A tryptophan, the only one in the sequence, sat on a loop at a site otherwise rich in arginine and histidine. The site belonged to an HNH endonuclease signature motif containing protein from Burkholderiaceae, and the binder was a 73-residue miniprotein. All structures and binding effects described here were computed, not measured.

Target sequence: MSVEVRQEQPAFRKAVFEAYGRRCAVSGCDIPEVLEAAHLRGRNWRSGHNAATDGILLRRDLHTLYDRELLELSDGFARFSPRVAHHYAHLEGVSTR

Starting binder: MAERYSEFELELFELEDRILELGVEAVLAEIGYAGVDLDEMSDDEIDRLARDNPQAFGVYIAYYNRVRPRRYQ

Modelled complex:
Amino acid sequence: MSVEVRQEQPAFRKAVFEAYGRRCAVSGCDIPEVLEAAHLRGRNWRSGHNAATDGILLRRDLHTLYDRELLELSDGFARFSPRVAHHYAHLEGVSTR
Amino acid sequence: MAERYSEFELELFELEDRILELGVEAVLAEIGYAGVDLDEMSDDEIDRLARDNPQAFGVYIAYYNRVRPRRYQ
Repeated sequence: MSVEVRQEQPAFRKAVFEAYGRRCAVSGCDIPEVLEAAHLRGRNWRSGHNAATDGILLRRDLHTLYDRELLELSDGFARFSPRVAHHYAHLEGVSTR
Repeated sequence: MAERYSEFELELFELEDRILELGVEAVLAEIGYAGVDLDEMSDDEIDRLARDNPQAFGVYIAYYNRVRPRRYQ
């Protein structure tokens, strides 16, 4: 039975949760039921799907925006597409560290 | 003082729950978008929703949150 999918997903989530203090890196939300460990784009999920440094903890709506390229995180700050910027103005420019 | 969330953000989470409970087609019908196929929308159509119809755009995002496979994650 393959264990890597179960272990890697829960281990990745746990590692990213711990690295980000169980809070969304952008919004500060600490409700675990709506938080997701997202792989950083450009970190190559193939080689780093298990390390906390390859992920970021995001509220699930922000994770969706990231996947849809409506939220960019590449410079360590949250940058929202004009399509959604007026809905997320209070989060624009927040440091993800 | 619910300062950490915009109206869009709060509505978005409610829409996610409604989509889970009722299905996206029923939720679309409630807002006048019956029969719209969210899986078939082009990037241009999504841009127009985001610009022109925040409610429908919110349903699109909420649908993507709840039914999109997370296999890259």

In the starting model, the binder's first helix lay against target R59, R60, D61, H87 and Y88. Its third helix faced target R68 and R83, its fourth met target T64, R68 and V84, and its C-terminal loop reached target E36 and D67. Each variant carried substitutions in the binder and was compared with the current lead, initially the starting design.

The S6Y substitution decreased predicted affinity. Binder S6, in the loop before the first helix, had formed a hydrogen bond with the backbone of target H87. The variant had no reliable pose, so its contacts were unknown, but tyrosine may have been too long to put its hydroxyl where serine did.

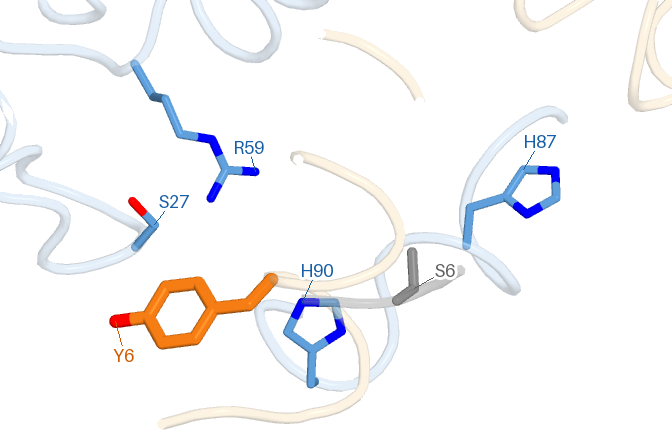
S6Y laid onto the earlier pose near target S27, R59, H87 and H90, with the old side chain gray, the new one orange and target residues blue. Dashes in these pictures mark polar contacts in a single prediction; a bond that most other predictions lack is treated as absent in the text.

With F8D, the binder was less likely to bind, by the model. Binder F8, on the first helix, had rested against target H87 and Y88, and the aspartate variant could not be placed with confidence. A short, charged side chain was probably a poor replacement for a ring lying against other rings.

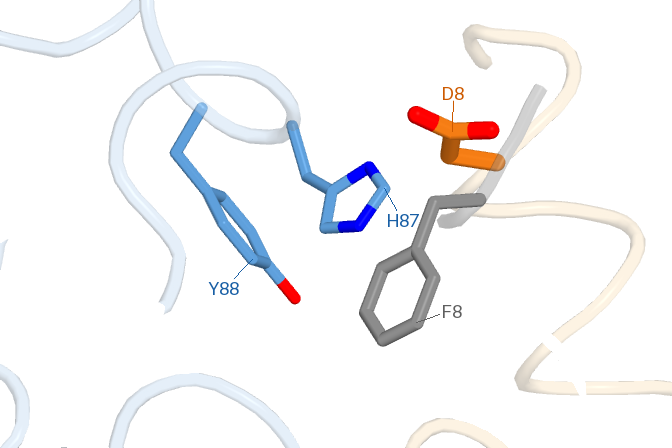
F8D laid onto the earlier pose beside target H87 and Y88.

S6T and F8E together lowered predicted affinity. They altered both the binder's hydrogen bond partner for target H87 and its ring against target H87 and Y88, and no dependable pose emerged. Threonine kept a hydroxyl whereas glutamate gave up the aromatic surface, but their effects could not be separated here.

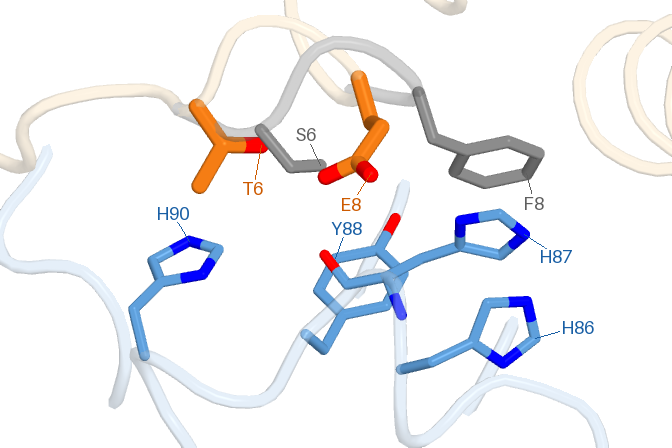
S6T and F8E laid onto the earlier pose near target H86, H87, Y88 and H90.

Predicted affinity increased with N65S, on the fourth helix. The asparagine had made a hydrogen bond to target T64. Serine kept that bond and also fitted against target R60, although binder Y64 lost its contact with target T64. The smaller polar side chain may have let the helix settle more comfortably. This variant became the current lead.

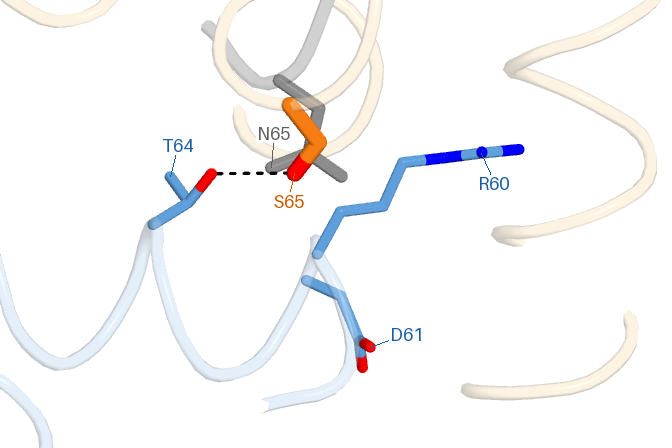
N65S with target R60, D61 and T64.

Combining F8E with R70S made the binder far less likely to bind, by the model. Binder R70, in the C-terminal loop, had formed salt bridges with target E36 and D67 and hydrogen bonds with target H63, T64 and the backbone of R60. Serine had neither the reach nor the charge for that network, and the ring at position 8 was gone as well. The pose was uncertain, and neither substitution could be blamed from this pair alone.

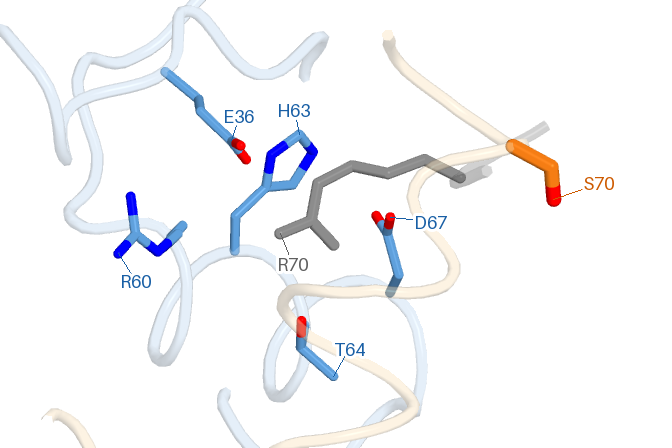
R70S laid onto the earlier pose among target E36, R60, H63, T64 and D67.

D43E, on the third helix, left predicted affinity essentially unchanged. Binder D43 had paired with target R68 in the starting model but had no lasting contact in the current lead, and glutamate found none either. Elsewhere, binder R70 came near the like charge of target R6. The substitution was not kept.

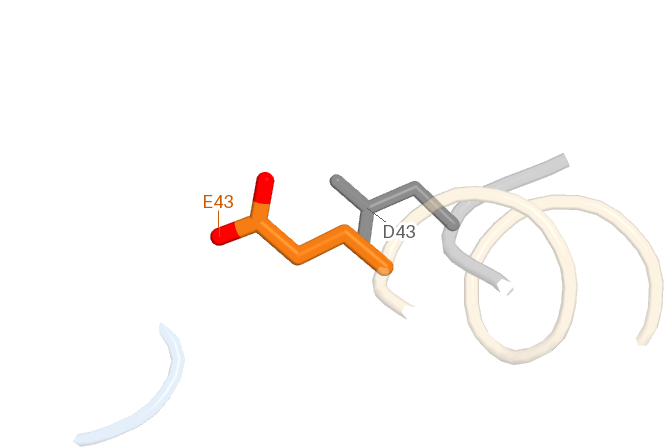
D43E, with no target residue close enough to be drawn.

F8E alone caused a large decrease in predicted affinity. The phenylalanine against target H87 and Y88 was again missing, and again the model could not settle on a pose. This substitution was thus sufficient for a loss as severe in kind as that seen alongside R70S. With F8D, it suggested that this aromatic patch did not accept an acid of either length.

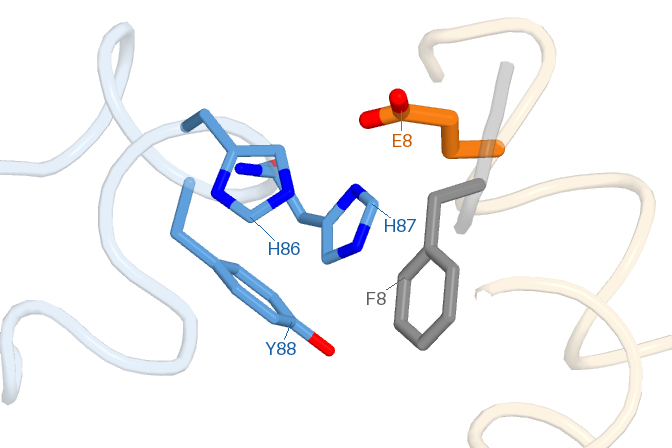
F8E laid onto the earlier pose beside target H86, H87 and Y88.

The A50M variant was about as likely to bind as the current lead, by the model. Alanine on the third helix had touched target R83, and methionine kept that contact while extending to target L70. The added nonpolar contact brought no evident benefit, perhaps because it only offset the cost of ordering a flexible side chain. Alanine stayed.

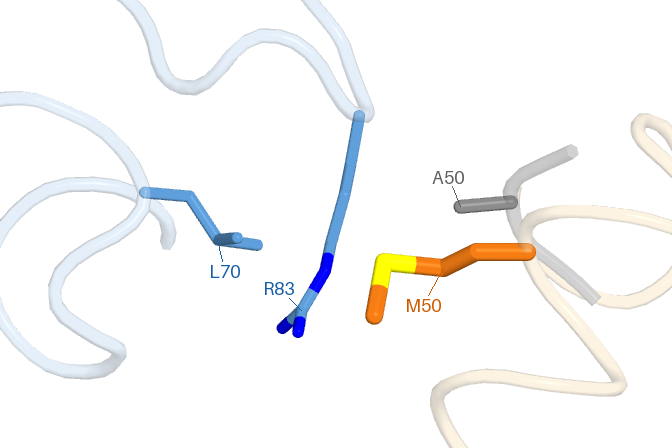
A50M with target L70 and R83.

R70Q had little effect on predicted affinity. Glutamine made no persistent contact with the target, giving up the arginine's salt bridges to target E36 and D67 and its hydrogen bonds nearby. The contacts did not explain why so extensive a loss was tolerated. Arginine was retained.

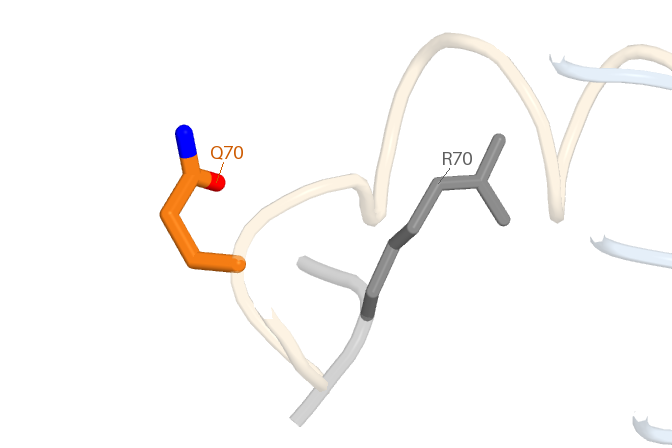
R70Q with the old binder laid onto the new pose and no target residue close enough to be drawn.

F57M made the binder more likely to bind, by the model. On the fourth helix, phenylalanine had lain against target L70 and V84, whereas methionine touched only V84. A flexible nonpolar chain may have fitted this patch better than a rigid ring, though the contacts alone did not show why. The variant became the current lead.

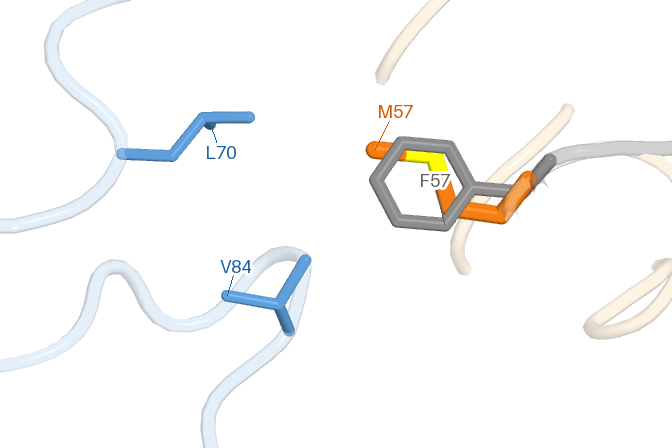
F57M with target L70 and V84.

Predicted affinity held roughly steady with D47Y and Y72Q. On the third helix, tyrosine replaced a salt bridge to target R83 with packing against R83 and L70. In the C-terminal loop, glutamine gave up the tyrosine's contact with target W45 and only grazed target R6. Binder D43 gained a salt bridge to target R68, while binder A50 and P54 lost contact with target R83 and H87, respectively. Gains and losses may have cancelled, and neither substitution was kept.

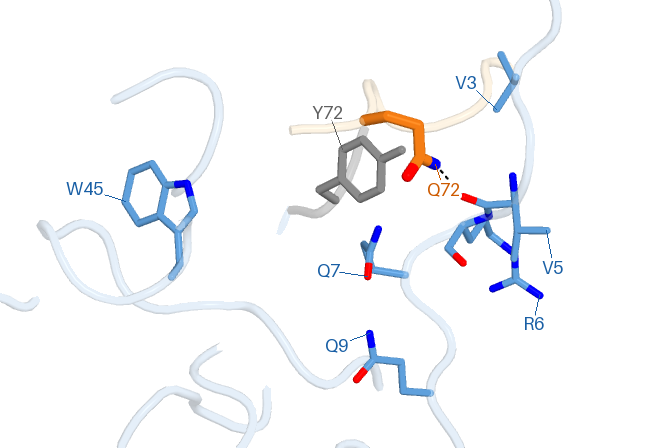
Y72Q with target V3, V5, R6, Q7, Q9 and W45.

D43E, now made in the lead containing M57, increased predicted affinity. Here binder D43 already formed a salt bridge with target R83. Glutamate preserved it and added a hydrogen bond involving the backbone, while binder Y72 lost contact with target W45. The same substitution had been neutral when position 43 had no partner, so the extra length apparently helped only with the arginine in reach. This variant became the current lead.

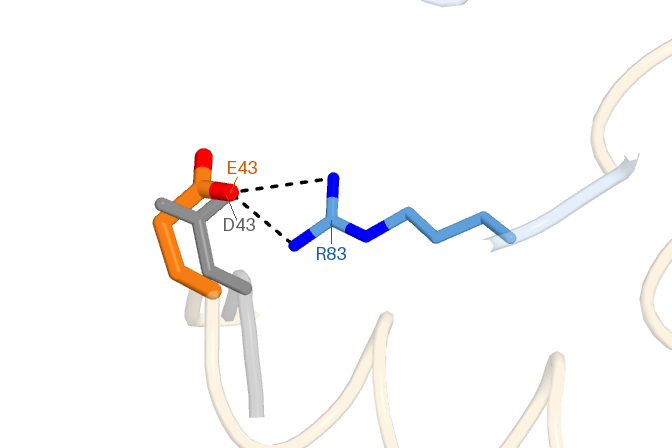
D43E with target R83.

I19V and Y72W together raised predicted affinity. Position 19, on the first helix, had no stable target contact with either side chain. Binder Y72 had only brushed target R6, but tryptophan lay against target E4, R6 and H39, and its backbone made a hydrogen bond with the backbone of E4. The broader ring offered a plausible explanation, although no variant isolated it from I19V. Both substitutions entered the current lead.

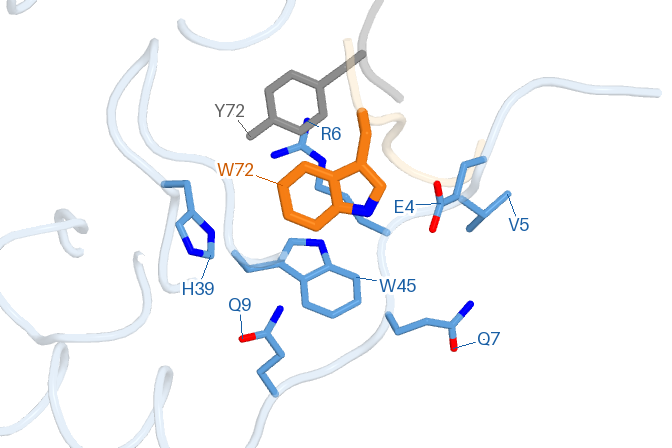
Y72W with target E4, V5, R6, Q7, Q9, H39 and W45.

Predicted affinity fell sharply with I46P and D47E, both on the third helix. Isoleucine had rested on target R83 and proline did not, whereas glutamate kept the aspartate's salt bridge to R83 and packed against it. Binder E43 lost its bonds to target R83, and binder Y64 lost a hydrogen bond to target R68, despite new contacts elsewhere. Proline lacks the backbone NH that a helix uses and may have distorted this one, but it was not tested alone.

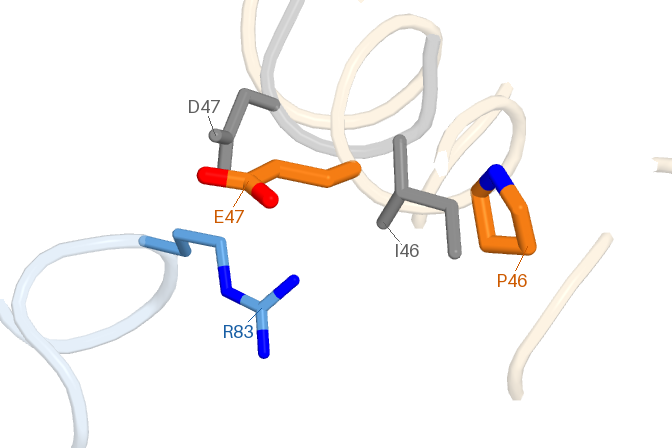
I46P and D47E with target R83.

The P69A variant was less likely to bind, by the model. Proline in the C-terminal loop had sat against target V5, and alanine made no lasting contact. Neighbouring binder R70 also lost its packing and backbone hydrogen bond with target R6, as well as its hydrogen bond to target H63. Proline's rigidity had probably held the loop alongside the target's N-terminal segment.

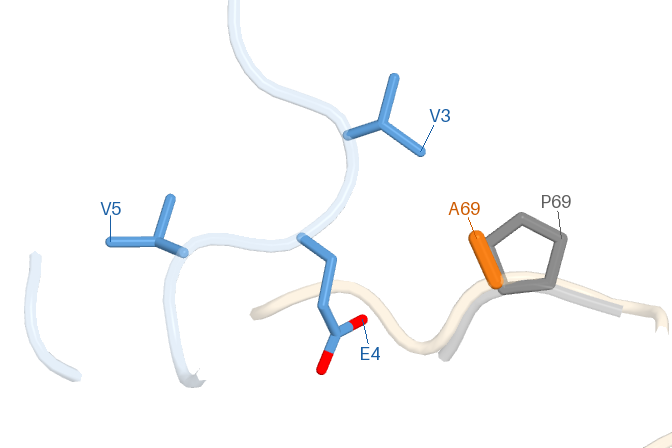
P69A with target V3, E4 and V5.

R70Y decreased predicted affinity. Binder R70 had bridged to target E36 and D67 and bonded to target R6, R60, H63 and T64, whereas tyrosine only skimmed target E4. Binder Y64 also lost its hydrogen bond to target R68. Since glutamine had been tolerated earlier, lost charge alone was an incomplete explanation. The ring may have fitted poorly, or the position may have mattered more once the loop lay along target E4 and R6.

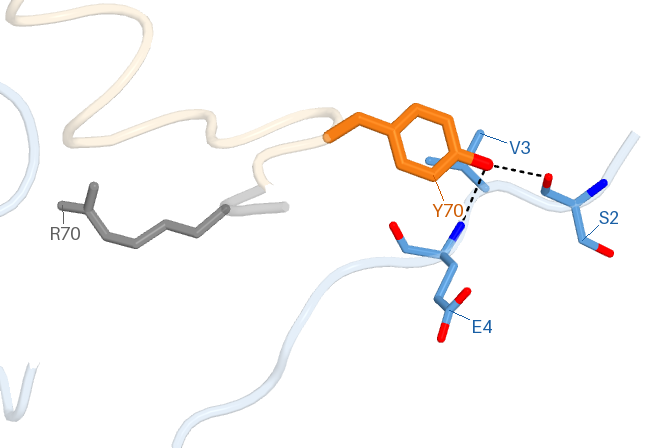
R70Y with the old binder laid onto the new pose, near target S2, V3 and E4.

With Y64L, on the fourth helix, the binder was much less likely to bind, by the model. Tyrosine had both packed against target R68 and formed a hydrogen bond with it, and leucine kept only the packing. The pose shifted: binder F13 gained contacts with target V34 and R60, but binder M57, Y60 and S65 lost theirs with target V84, R68 and R60, respectively. The tyrosine's ring and hydroxyl may have helped position the whole helix.

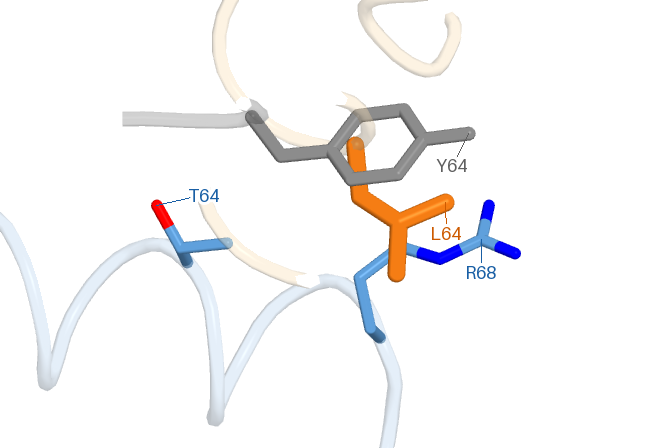
Y64L with target T64 and R68.

Y60Q and R71M together produced a large drop in predicted affinity. On the fourth helix, glutamine scarcely reached target R68, to which tyrosine had made a hydrogen bond. In the C-terminal loop, methionine lost the arginine's packing on target V3 and its backbone hydrogen bond with target R6. Binder E43, I46 and A50 also lost contacts with target R83, while binder I61 gained one with target D61. Either substitution, or both, could have been responsible.

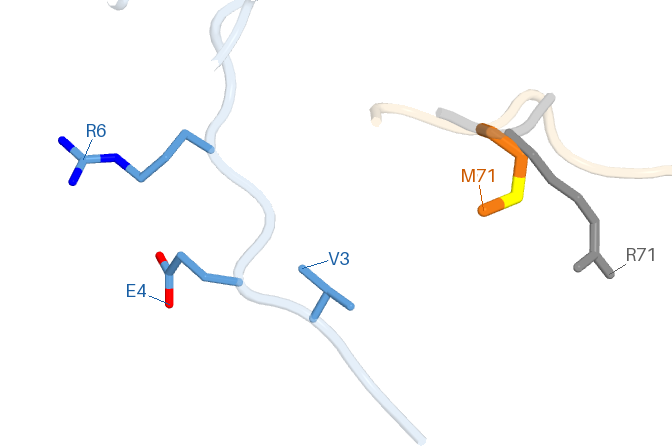
R71M with target V3, E4 and R6.

R4W with Y64I greatly decreased predicted affinity. In the N-terminal loop, arginine had made only glancing contact with target H90, as tryptophan did with target S27. Isoleucine lay against target T64 and R68 but lacked the tyrosine's hydrogen bond to R68. The pose shifted, bringing binder E9 and F13 against target R59 and R60, while binder S6 and P54 lost target H87 and binder M57 lost target V84. The resemblance to Y64L pointed to position 64, though R4W may have contributed.

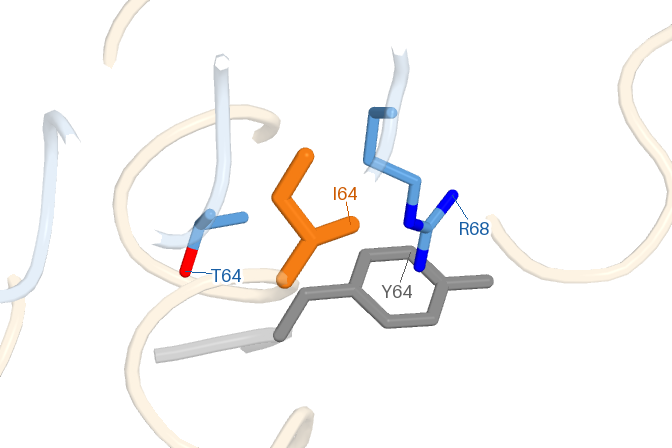
Y64I with target T64 and R68.

The best design overall carried I19V, D43E, F57M, N65S and Y72W. Its modelled interface was confident, and its predicted affinity was far greater than that of the starting binder.

Final binder: MAERYSEFELELFELEDRVLELGVEAVLAEIGYAGVDLDEMSEDEIDRLARDNPQAMGVYIAYYSRVRPRRWQ

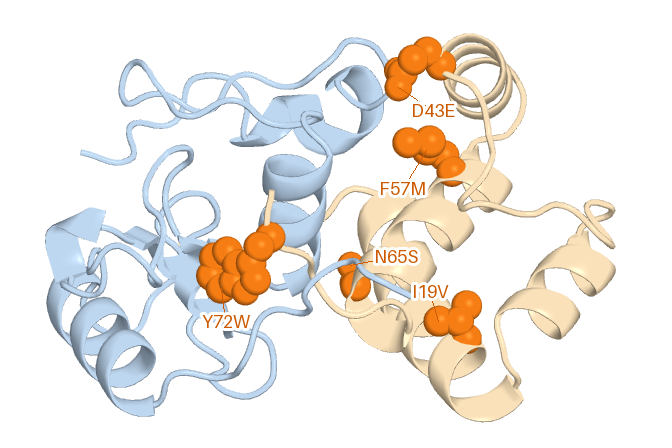
The final complex, with the target pale blue, the binder pale orange and side chains that differ from the start shown as orange spheres.

For this target, the predictions favored an aromatic ring at binder position 8 against target H87 and Y88, with serine at position 6 bonding to the H87 backbone. On the fourth helix they favored tyrosine at 64 for target R68, flexible methionine at 57 for target V84, and small, polar serine at 65 for target T64 and R60. Glutamate at 43 was preferred when it could reach target R83. In the C-terminal loop, proline at 69 suited target V5, and arginine at 70 met target E36 and D67, although glutamine was tolerated in an earlier lead. Support for tryptophan at 72, tyrosine at 60 and arginine at 71 came only from paired substitutions. Binder E9 and E16 paired with target R59 and R60 but were never varied.

The predictions disfavored acids at binder position 8, tyrosine at 6 or 70, alanine at 69, aliphatic side chains at 64 and, less certainly, proline within the third helix. They also gave little reason to add bulk merely to gain a contact, as methionine at 50 had done.